# Mutating a nanobody against a bacterial DNA polymerase beta domain

A lysine reaches out from a loop on our target, a bacterial DNA polymerase beta domain protein region, and meets the long CDR3 loop of a 126-residue nanobody. Everything said here about structure and binding comes from computational prediction, not measurement.

Target: MNIKVSHAIHKKELLLQYQEQKQKERQLQETALQEAQRLALMLVEQFGIERVYLVGPLAYNKFTAGMKLELALEGIPTGTYASALGYLKQSSTFELDLIDLQQADTWTKLALKEKGKLLAKK

Starting nanobody: QVQLVESGGGLVQAGGSLRLSCAASGRTISDYNMGWFRQAQGKEREFVATITAPDGRTYYTNSVKGRFTISRDDATNTVYLQMNSLKPEDTAIYYCAATRDWSPSGYSYPNWYDYWGQGTQVTVSS

This is the structural model for those sequences.
């Protein structure tokens, strides 16, 4: 095999592997976003939560396998948090982190609310 | 653009100490969350420590808590990792990383950080 031809074949193989990985990452992010939307609607509609924001890696387009879906919750009805968390954990195959904005410190609350994407509201 | 250069690595006996430095240029790091990661041969890059901006909160992986301390010096645009009571298991290439983004759980993942140094080798002999 010609040395120039062998190098070209190896470069094409590396490019194809890169493209396949990027496609898998895009598919994972799209799937995670769809799931976050589904869960956010569930939180508002079934548990009466006022607003749900997408936060963390997925909101920044930095979501990869093994990361948690992070949702920030505003206006959680009294006594509802534990049942909502339990229901969502049984309803989803993604690891979840539900952040109660009311109990976050002021700096964290402002940062998450300012940077988050609103997914659902009453 | 932020450029990061690690230094301070080397060979040290178990139980010893090293201080790693990460010199930043191009922009001030006062607005950046800074992290240290490490990669042992044949393993994936793993989280070691992070320090937030602007409030300076620190987070550590469990295996280094009480032994390692991350700190920042905005006057010299430098982040440090003080490593005490070193163990052979701490042997790795140590990388400095930076991002303006913040997440309660994302900070421990390499994909969270936008800028990386080239790394400095730390070898702990028994």
């Amino acid at each position: 095999m010609n040395i120039k031809v062998s190098h070209a074949i190896h470069k094409k193989e590396l490019l194809l592997q890169y493209q396949e990985q990027k496609q898998k990452e895009r598919q994972l992010q799209e799937t995670a976003l769809q799931e976050a939307q589904r869960l956010a609607l569930m939180l508002v509609e079934q548990f009466g939560i006022e607003r749900v924001y997408l936060v963390g890696p997925l909101a920044y387009n930095k979501f990869t396998a093994g990361m948690k879906l992070e949702l920030a919750l505003e206006g959680i009805p009294t006594g509802t948090y534990a049942s909502a968390l339990g229901y969502l954990k049984q309803s989803s195959t993604f690891e979840l982190d539900l952040i109660d904005l009311q109990q976050a410190d002021t700096w964290t609350k402002l940062a998450l609310k300012e940077k988050g994407k609103l997914l659902a509201k009453k | 653009q932020v450029q990061l250069v690690e230094s301070g690595g080397g060979l040290v006996q178990a139980g010893g100490s090293l201080r790693l430095s990460c010199a930043a240029s191009g922009r001030t790091i006062s607005d950046y969350n800074m992290g240290w990661f490490r990669q042992a041969q044949g393993k994936e890059r793993e989280f070691v420590a992070t320090i937030t901006a602007p409030d300076g909160r620190t987070y550590y992986t469990n295996s280094v808590k009480g032994r390692f301390t991350i700190s920042r010096d905005d006057a010299t645009n430098t982040v440090y990792l003080q490593m005490n009571s070193l163990k052979p298991e701490d042997t790795a290439i140590y990388y400095c990383a930076a991002t303006r983004d913040w997440s309660p759980s994302g900070y421990s993942y390499p994909n969270w950080y936008d800028y990386w140094g080239q790394g400095t080798q730390v070898t702990v002999s028994s």

Numbering runs sequentially along each chain, with no antibody scheme. That lysine is the target's Lys62, and nearby lie its helical Pro57 and Tyr60 and a strand carrying Glu70. Mutations are always in the binder, in CDR3 unless noted, and the residues they contact are the target's. Each mutant is built on and compared with the template, the best design so far.

1. What does Y109H do to target engagement? Tyr109 rests against Gly66 and Met67 and hydrogen-bonds to the Gly66 backbone. Result: Probably stronger engagement, and this mutant becomes the template. His109 keeps only the Met67 contact. A smaller ring may sit more comfortably against this loop, though the contacts alone do not explain the gain.

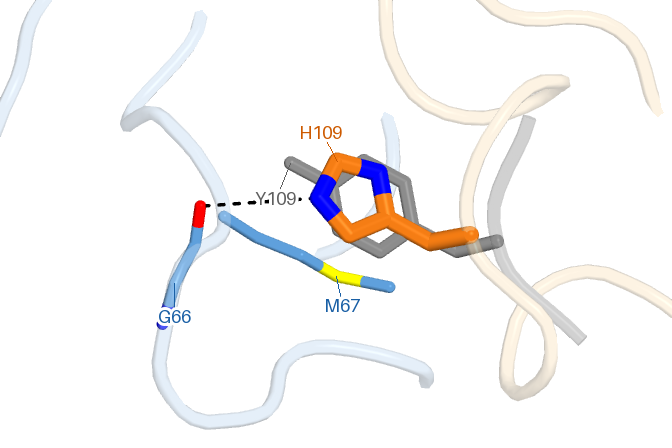
Y109H beside the target's Gly66 and Met67, with the old side chain gray, the new one orange and target residues blue. The close-ups each come from a single predicted structure, whose polar contacts are dashed; the text goes by what most predictions agree on, which may be fewer bonds.

2. How does W112F affect affinity? Trp112 covers Gly56, Pro57, Tyr60 and Lys62, and its backbone hydrogen-bonds to Lys62. Result: Predicted affinity decreases, so the template stays. Phe112 keeps all but Gly56, which the binder's Ser103 picks up, while its Trp102 gains a backbone hydrogen bond to Tyr60. The smaller ring may cover the patch less well in this setting.

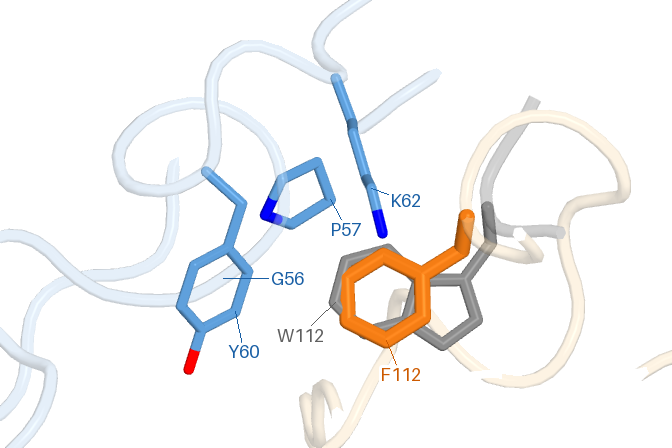
W112F with the target's Gly56, Pro57, Tyr60 and Lys62.

3. Do R57S and W102F together reduce affinity? Arg57, in CDR2, forms a salt bridge with Asp105, and both it and Trp102 lean on Trp107. Result: Yes, predicted affinity falls sharply, and the template stays. Ser57 finds no lasting partner, while Phe102 touches Trp107, Leu110 and Ala111. The binder's Pro54 and Asp55 let go of Trp107 as its Asn33 moves in. A loosened CDR2 may be responsible, but the two mutations cannot be separated.

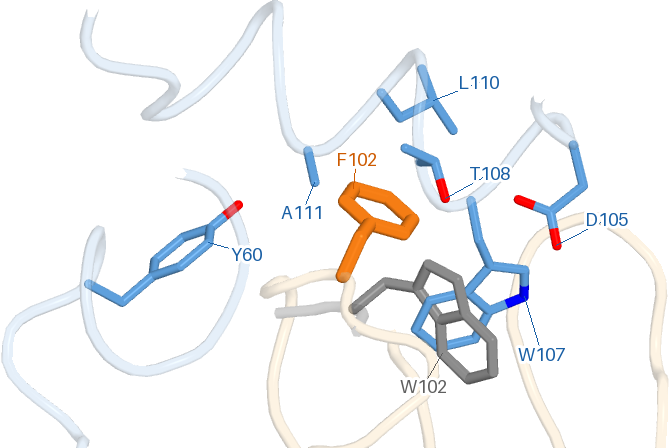
W102F among the target's Trp107, Leu110 and Ala111.

4. Would ordering W102H give me a better binder? Trp102 lies against Trp107. Result: No, a much worse binder is predicted, and we keep the template. The mutant has no reliably modelled binding position. Histidine offers less greasy surface than tryptophan, which this template may need here.

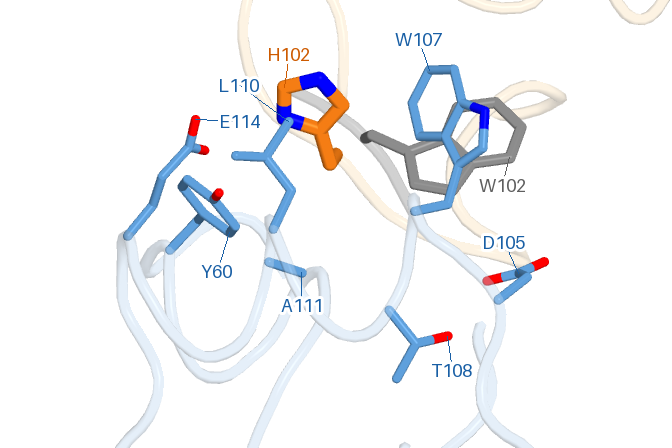
W102H near the target's Tyr60, Trp107 and Ala111.

5. What does H109R mean for engagement? His109 sits against Met67. Result: Probably far weaker engagement, so the template stands. No convincing complex emerges. A long, charged side chain may be a poor substitute for a ring beside methionine.

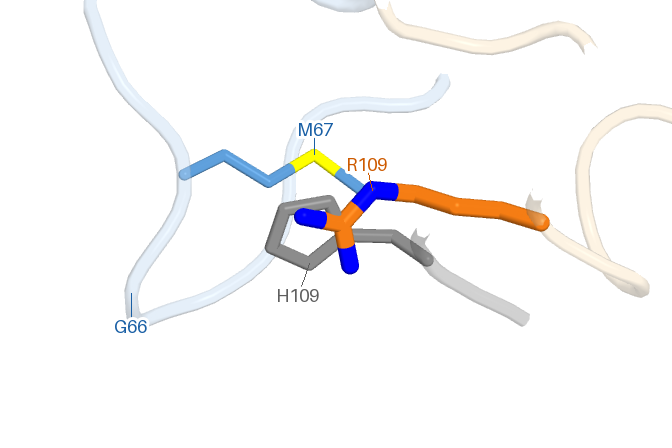
H109R beside the target's Gly66 and Met67.

6. How do S105T and H109N affect affinity? Ser105 hydrogen-bonds to Glu70 through both backbone and side chain, and His109 touches Met67. Result: Predicted affinity decreases greatly, and neither mutation is kept. The binder's placement becomes uncertain. Threonine's extra methyl could crowd Glu70, or asparagine could miss the ring's packing.

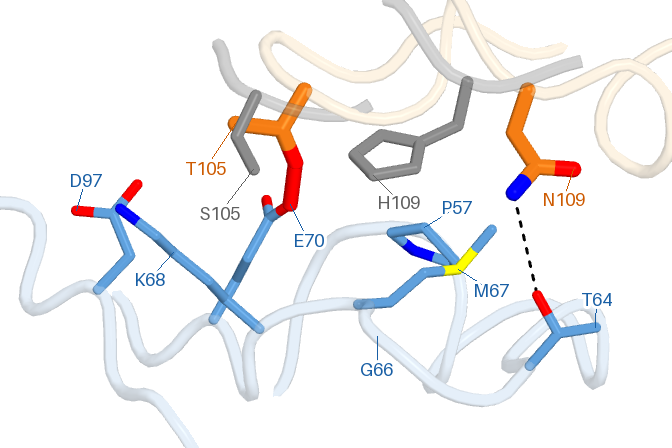
S105T and H109N near the target's Met67, Glu70 and Asp97.

7. Do R57E, D101S and P104V reduce affinity? Arg57 in CDR2 pairs with Asp105 and touches Trp107, Asp101 pairs with Lys62 and touches Tyr60, and Pro104 rests on Ile99. Result: Yes, predicted affinity drops steeply, leaving the template unchanged. No dependable complex is modelled. Reversing one salt-bridging charge and removing another is a plausible cause, though no mutation is isolated.

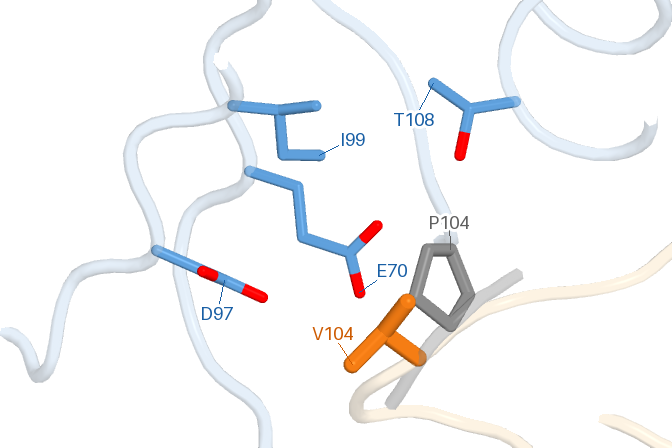
P104V near the target's Glu70, Asp97 and Ile99.

8. Would ordering S103G with P104K give me a better binder? Ser103 hydrogen-bonds to Glu70, and Pro104 contacts Ile99. Result: No, the prediction is a far worse binder, and both are dropped. The mutant finds no clear docking position. Glycine removes a hydroxyl, and together the mutations may leave the loop too floppy.

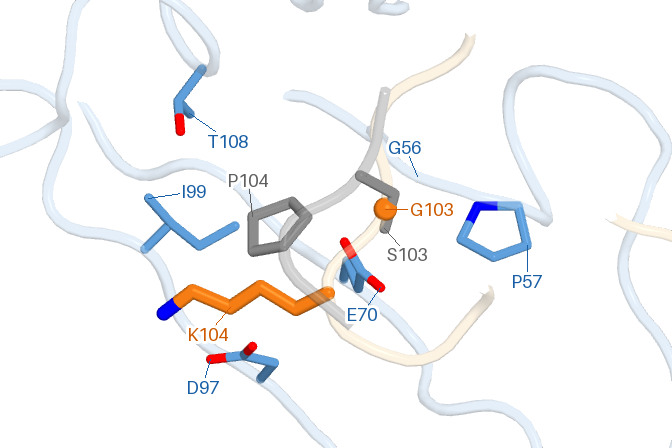
P104K and S103G near the target's Pro57, Glu70 and Ile99.

9. What do P104V and N111D do to engagement? Pro104 lies on Ile99, while Asn111 touches Thr64 and hydrogen-bonds to the Lys62 backbone. Result: Probably stronger engagement, making this the new template. Val104 keeps Ile99, nestles against Glu70 and hydrogen-bonds to it through the backbone. Asp111 moves its hydrogen bond to Thr64. Elsewhere, the binder's Ser105 bonds to Asp97, its Trp102 reaches Ala111 and its His109 meets Gly66. Valine supplies a backbone NH that proline lacks, an appealing explanation, although the credit belongs to the pair.

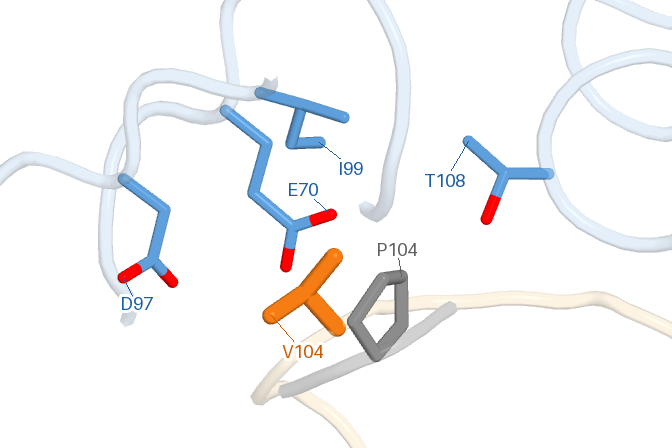
P104V with the target's Glu70, Asp97 and Ile99.

10. How do W102H, D111N and W112F affect affinity? Trp102 now touches Thr108 and Ala111, with a backbone hydrogen bond to Tyr60. Asp111 bonds to Thr64, and Trp112 covers Pro57, Tyr60 and Lys62. Result: Predicted affinity increases, and all three enter the template. His102 keeps Tyr60 and Ala111, Asn111 regains the Lys62 backbone, and Phe112 preserves tryptophan's contacts, while the binder's Ser103 leaves Pro57. W102H and W112F each hurt alone earlier, so context matters. Perhaps the loop containing Val104 sits differently and accommodates smaller rings.

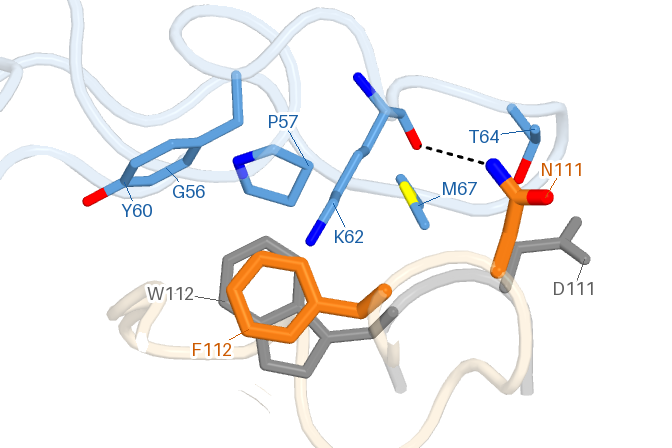
W112F and D111N with the target's Pro57, Tyr60, Lys62 and Thr64.

11. Does H102T reduce affinity? His102 touches Ala111 and bonds to Tyr60 through its backbone. Result: Yes, affinity seems to decrease in the prediction, so histidine stays. Thr102 makes the same contacts, which leaves the loss unexplained.

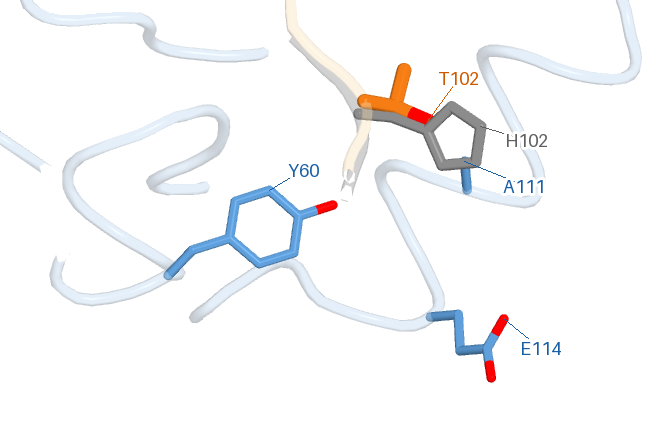
H102T near the target's Tyr60, Ala111 and Glu114.

12. Would ordering H109E give me a better binder? His109 rests on Gly66 and Met67. Result: No, a much worse binder is expected, and the template holds. The model cannot place it with confidence. Arginine also fares badly here, suggesting that the loss of a ring matters more than the sign of the charge.

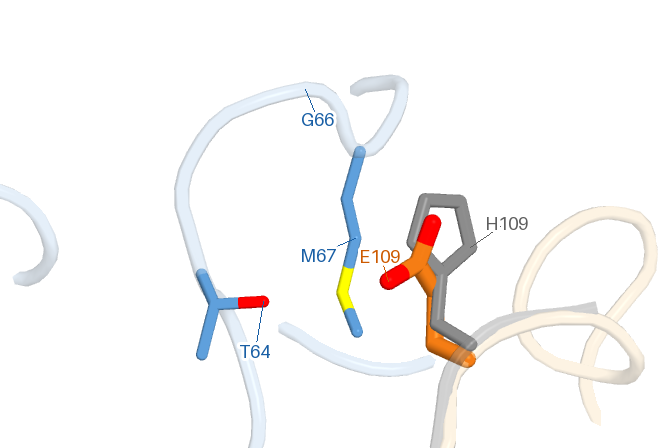
H109E beside the target's Thr64, Gly66 and Met67.

13. What do S103D, G106P and N111S mean for engagement? Ser103 bonds to Glu70, Gly106 just grazes Pro57 and Glu70, and Asn111 holds the Lys62 backbone and touches Thr64. Result: Probably far weaker engagement, and none is kept. The binding arrangement is unresolved. Aspartate could repel Glu70, proline could distort the loop, and serine may be too short to reach Lys62.

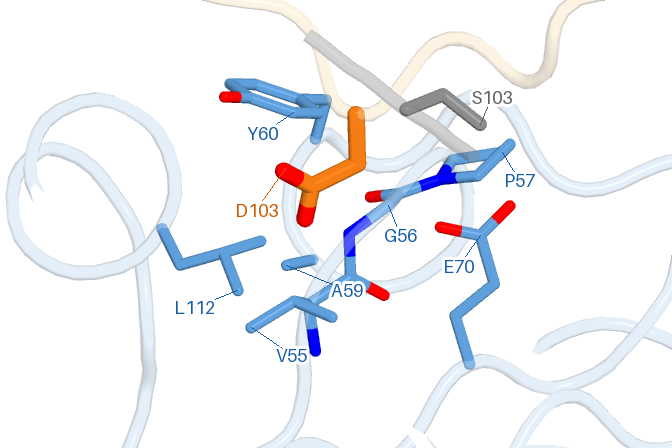
S103D, laid onto the template's pose, near the target's Pro57, Tyr60 and Glu70.

14. How do T99E, S103N and V104H affect affinity? Thr99 hydrogen-bonds to Lys62 and Ser103 to Glu70, while Val104 touches Ile99 and bonds to Glu70 through its backbone. Result: Predicted affinity decreases sharply, so the template remains. No trustworthy complex appears. All three replacements are larger and may overcrowd a close-fitting loop.

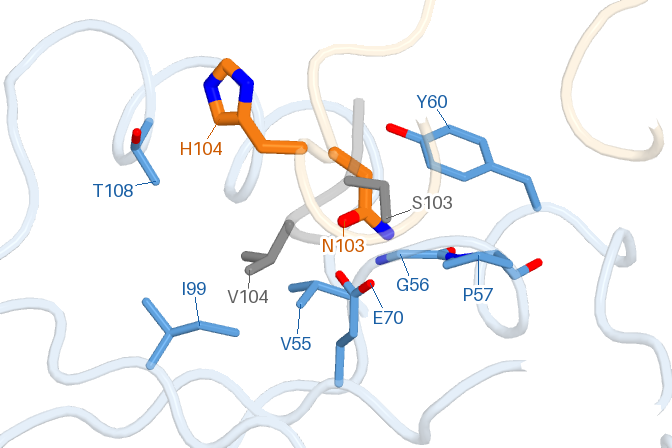
S103N and V104H, laid onto the template's pose, near the target's Pro57, Glu70 and Ile99.

15. Do D101E, H102F and V104T reduce affinity? Asp101 pairs with Lys62 and touches Tyr60, His102 contacts Tyr60 and Ala111, and Val104 contacts Glu70 and Ile99. Result: Yes, modelled affinity decreases, and the template stays. Glu101 keeps Tyr60 but loses the salt bridge. Phe102 gives up its Tyr60 bond and lies against Thr108, Ala111 and Leu112. Thr104 adds hydrogen bonds to Glu70 and Asp97, but the binder's Ser105 loses Asp97 and its Phe112 stops packing on Lys62. The weakened hold on Lys62 may outweigh the additions.

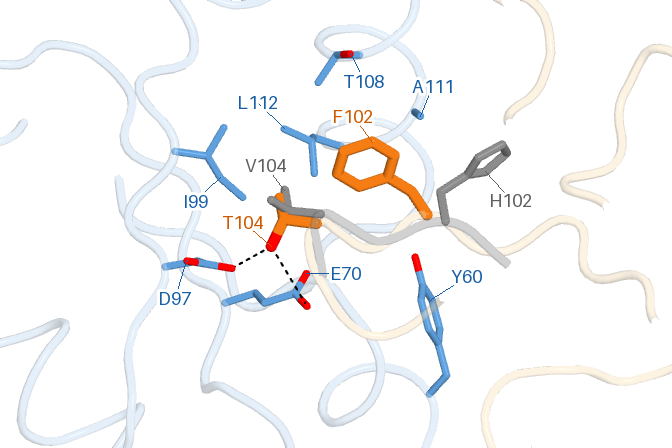
H102F and V104T near the target's Glu70, Asp97, Ile99 and Ala111.

The best design is mutant 10, which differs from the start by W102H, P104V, Y109H and W112F. It is predicted to bind far better than the starting nanobody, with moderate confidence in the modelled interface.

Final nanobody: QVQLVESGGGLVQAGGSLRLSCAASGRTISDYNMGWFRQAQGKEREFVATITAPDGRTYYTNSVKGRFTISRDDATNTVYLQMNSLKPEDTAIYYCAATRDHSVSGYSHPNFYDYWGQGTQVTVSS

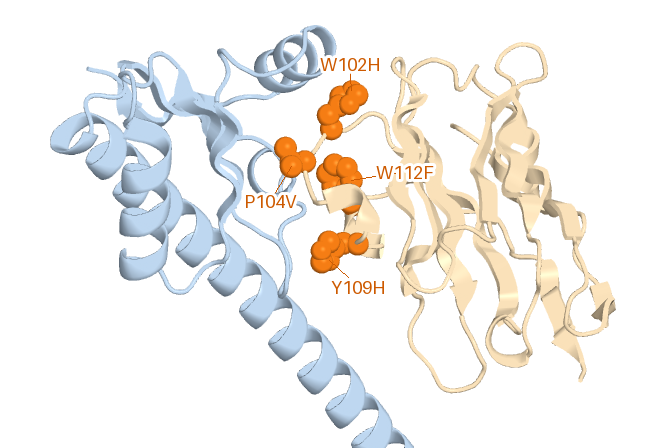
The whole final complex, with the target pale blue, the binder pale orange and side chains that differ from the start as orange spheres.

What does this target want? The predictions favor surrounding its Lys62, with salt bridges from the binder's Asp101 and Asp114 and hydrogen bonds from Thr99, Asn111 and the backbone at 112. For the target's Glu70 and Asp97, they favor small hydrogen-bond donors, the serines at binder positions 103 and 105. Between these, valine at 104 offers a backbone NH and a compact hydrophobic side chain for the target's Ile99.

Rings suit three other binder positions: histidine at 109 against the target's Gly66 and Met67, an aromatic at 112 over its Pro57 and Tyr60, and histidine at 102 beside its Ala111. His102 and Phe112 help only as part of a combination, in a loop that already carries Val104.

The predictions argue against long, charged side chains at binder position 109. They also disfavor replacing Arg57, Asp101, Ser103 or Ser105, although those positions change only alongside others, so their individual importance is uncertain.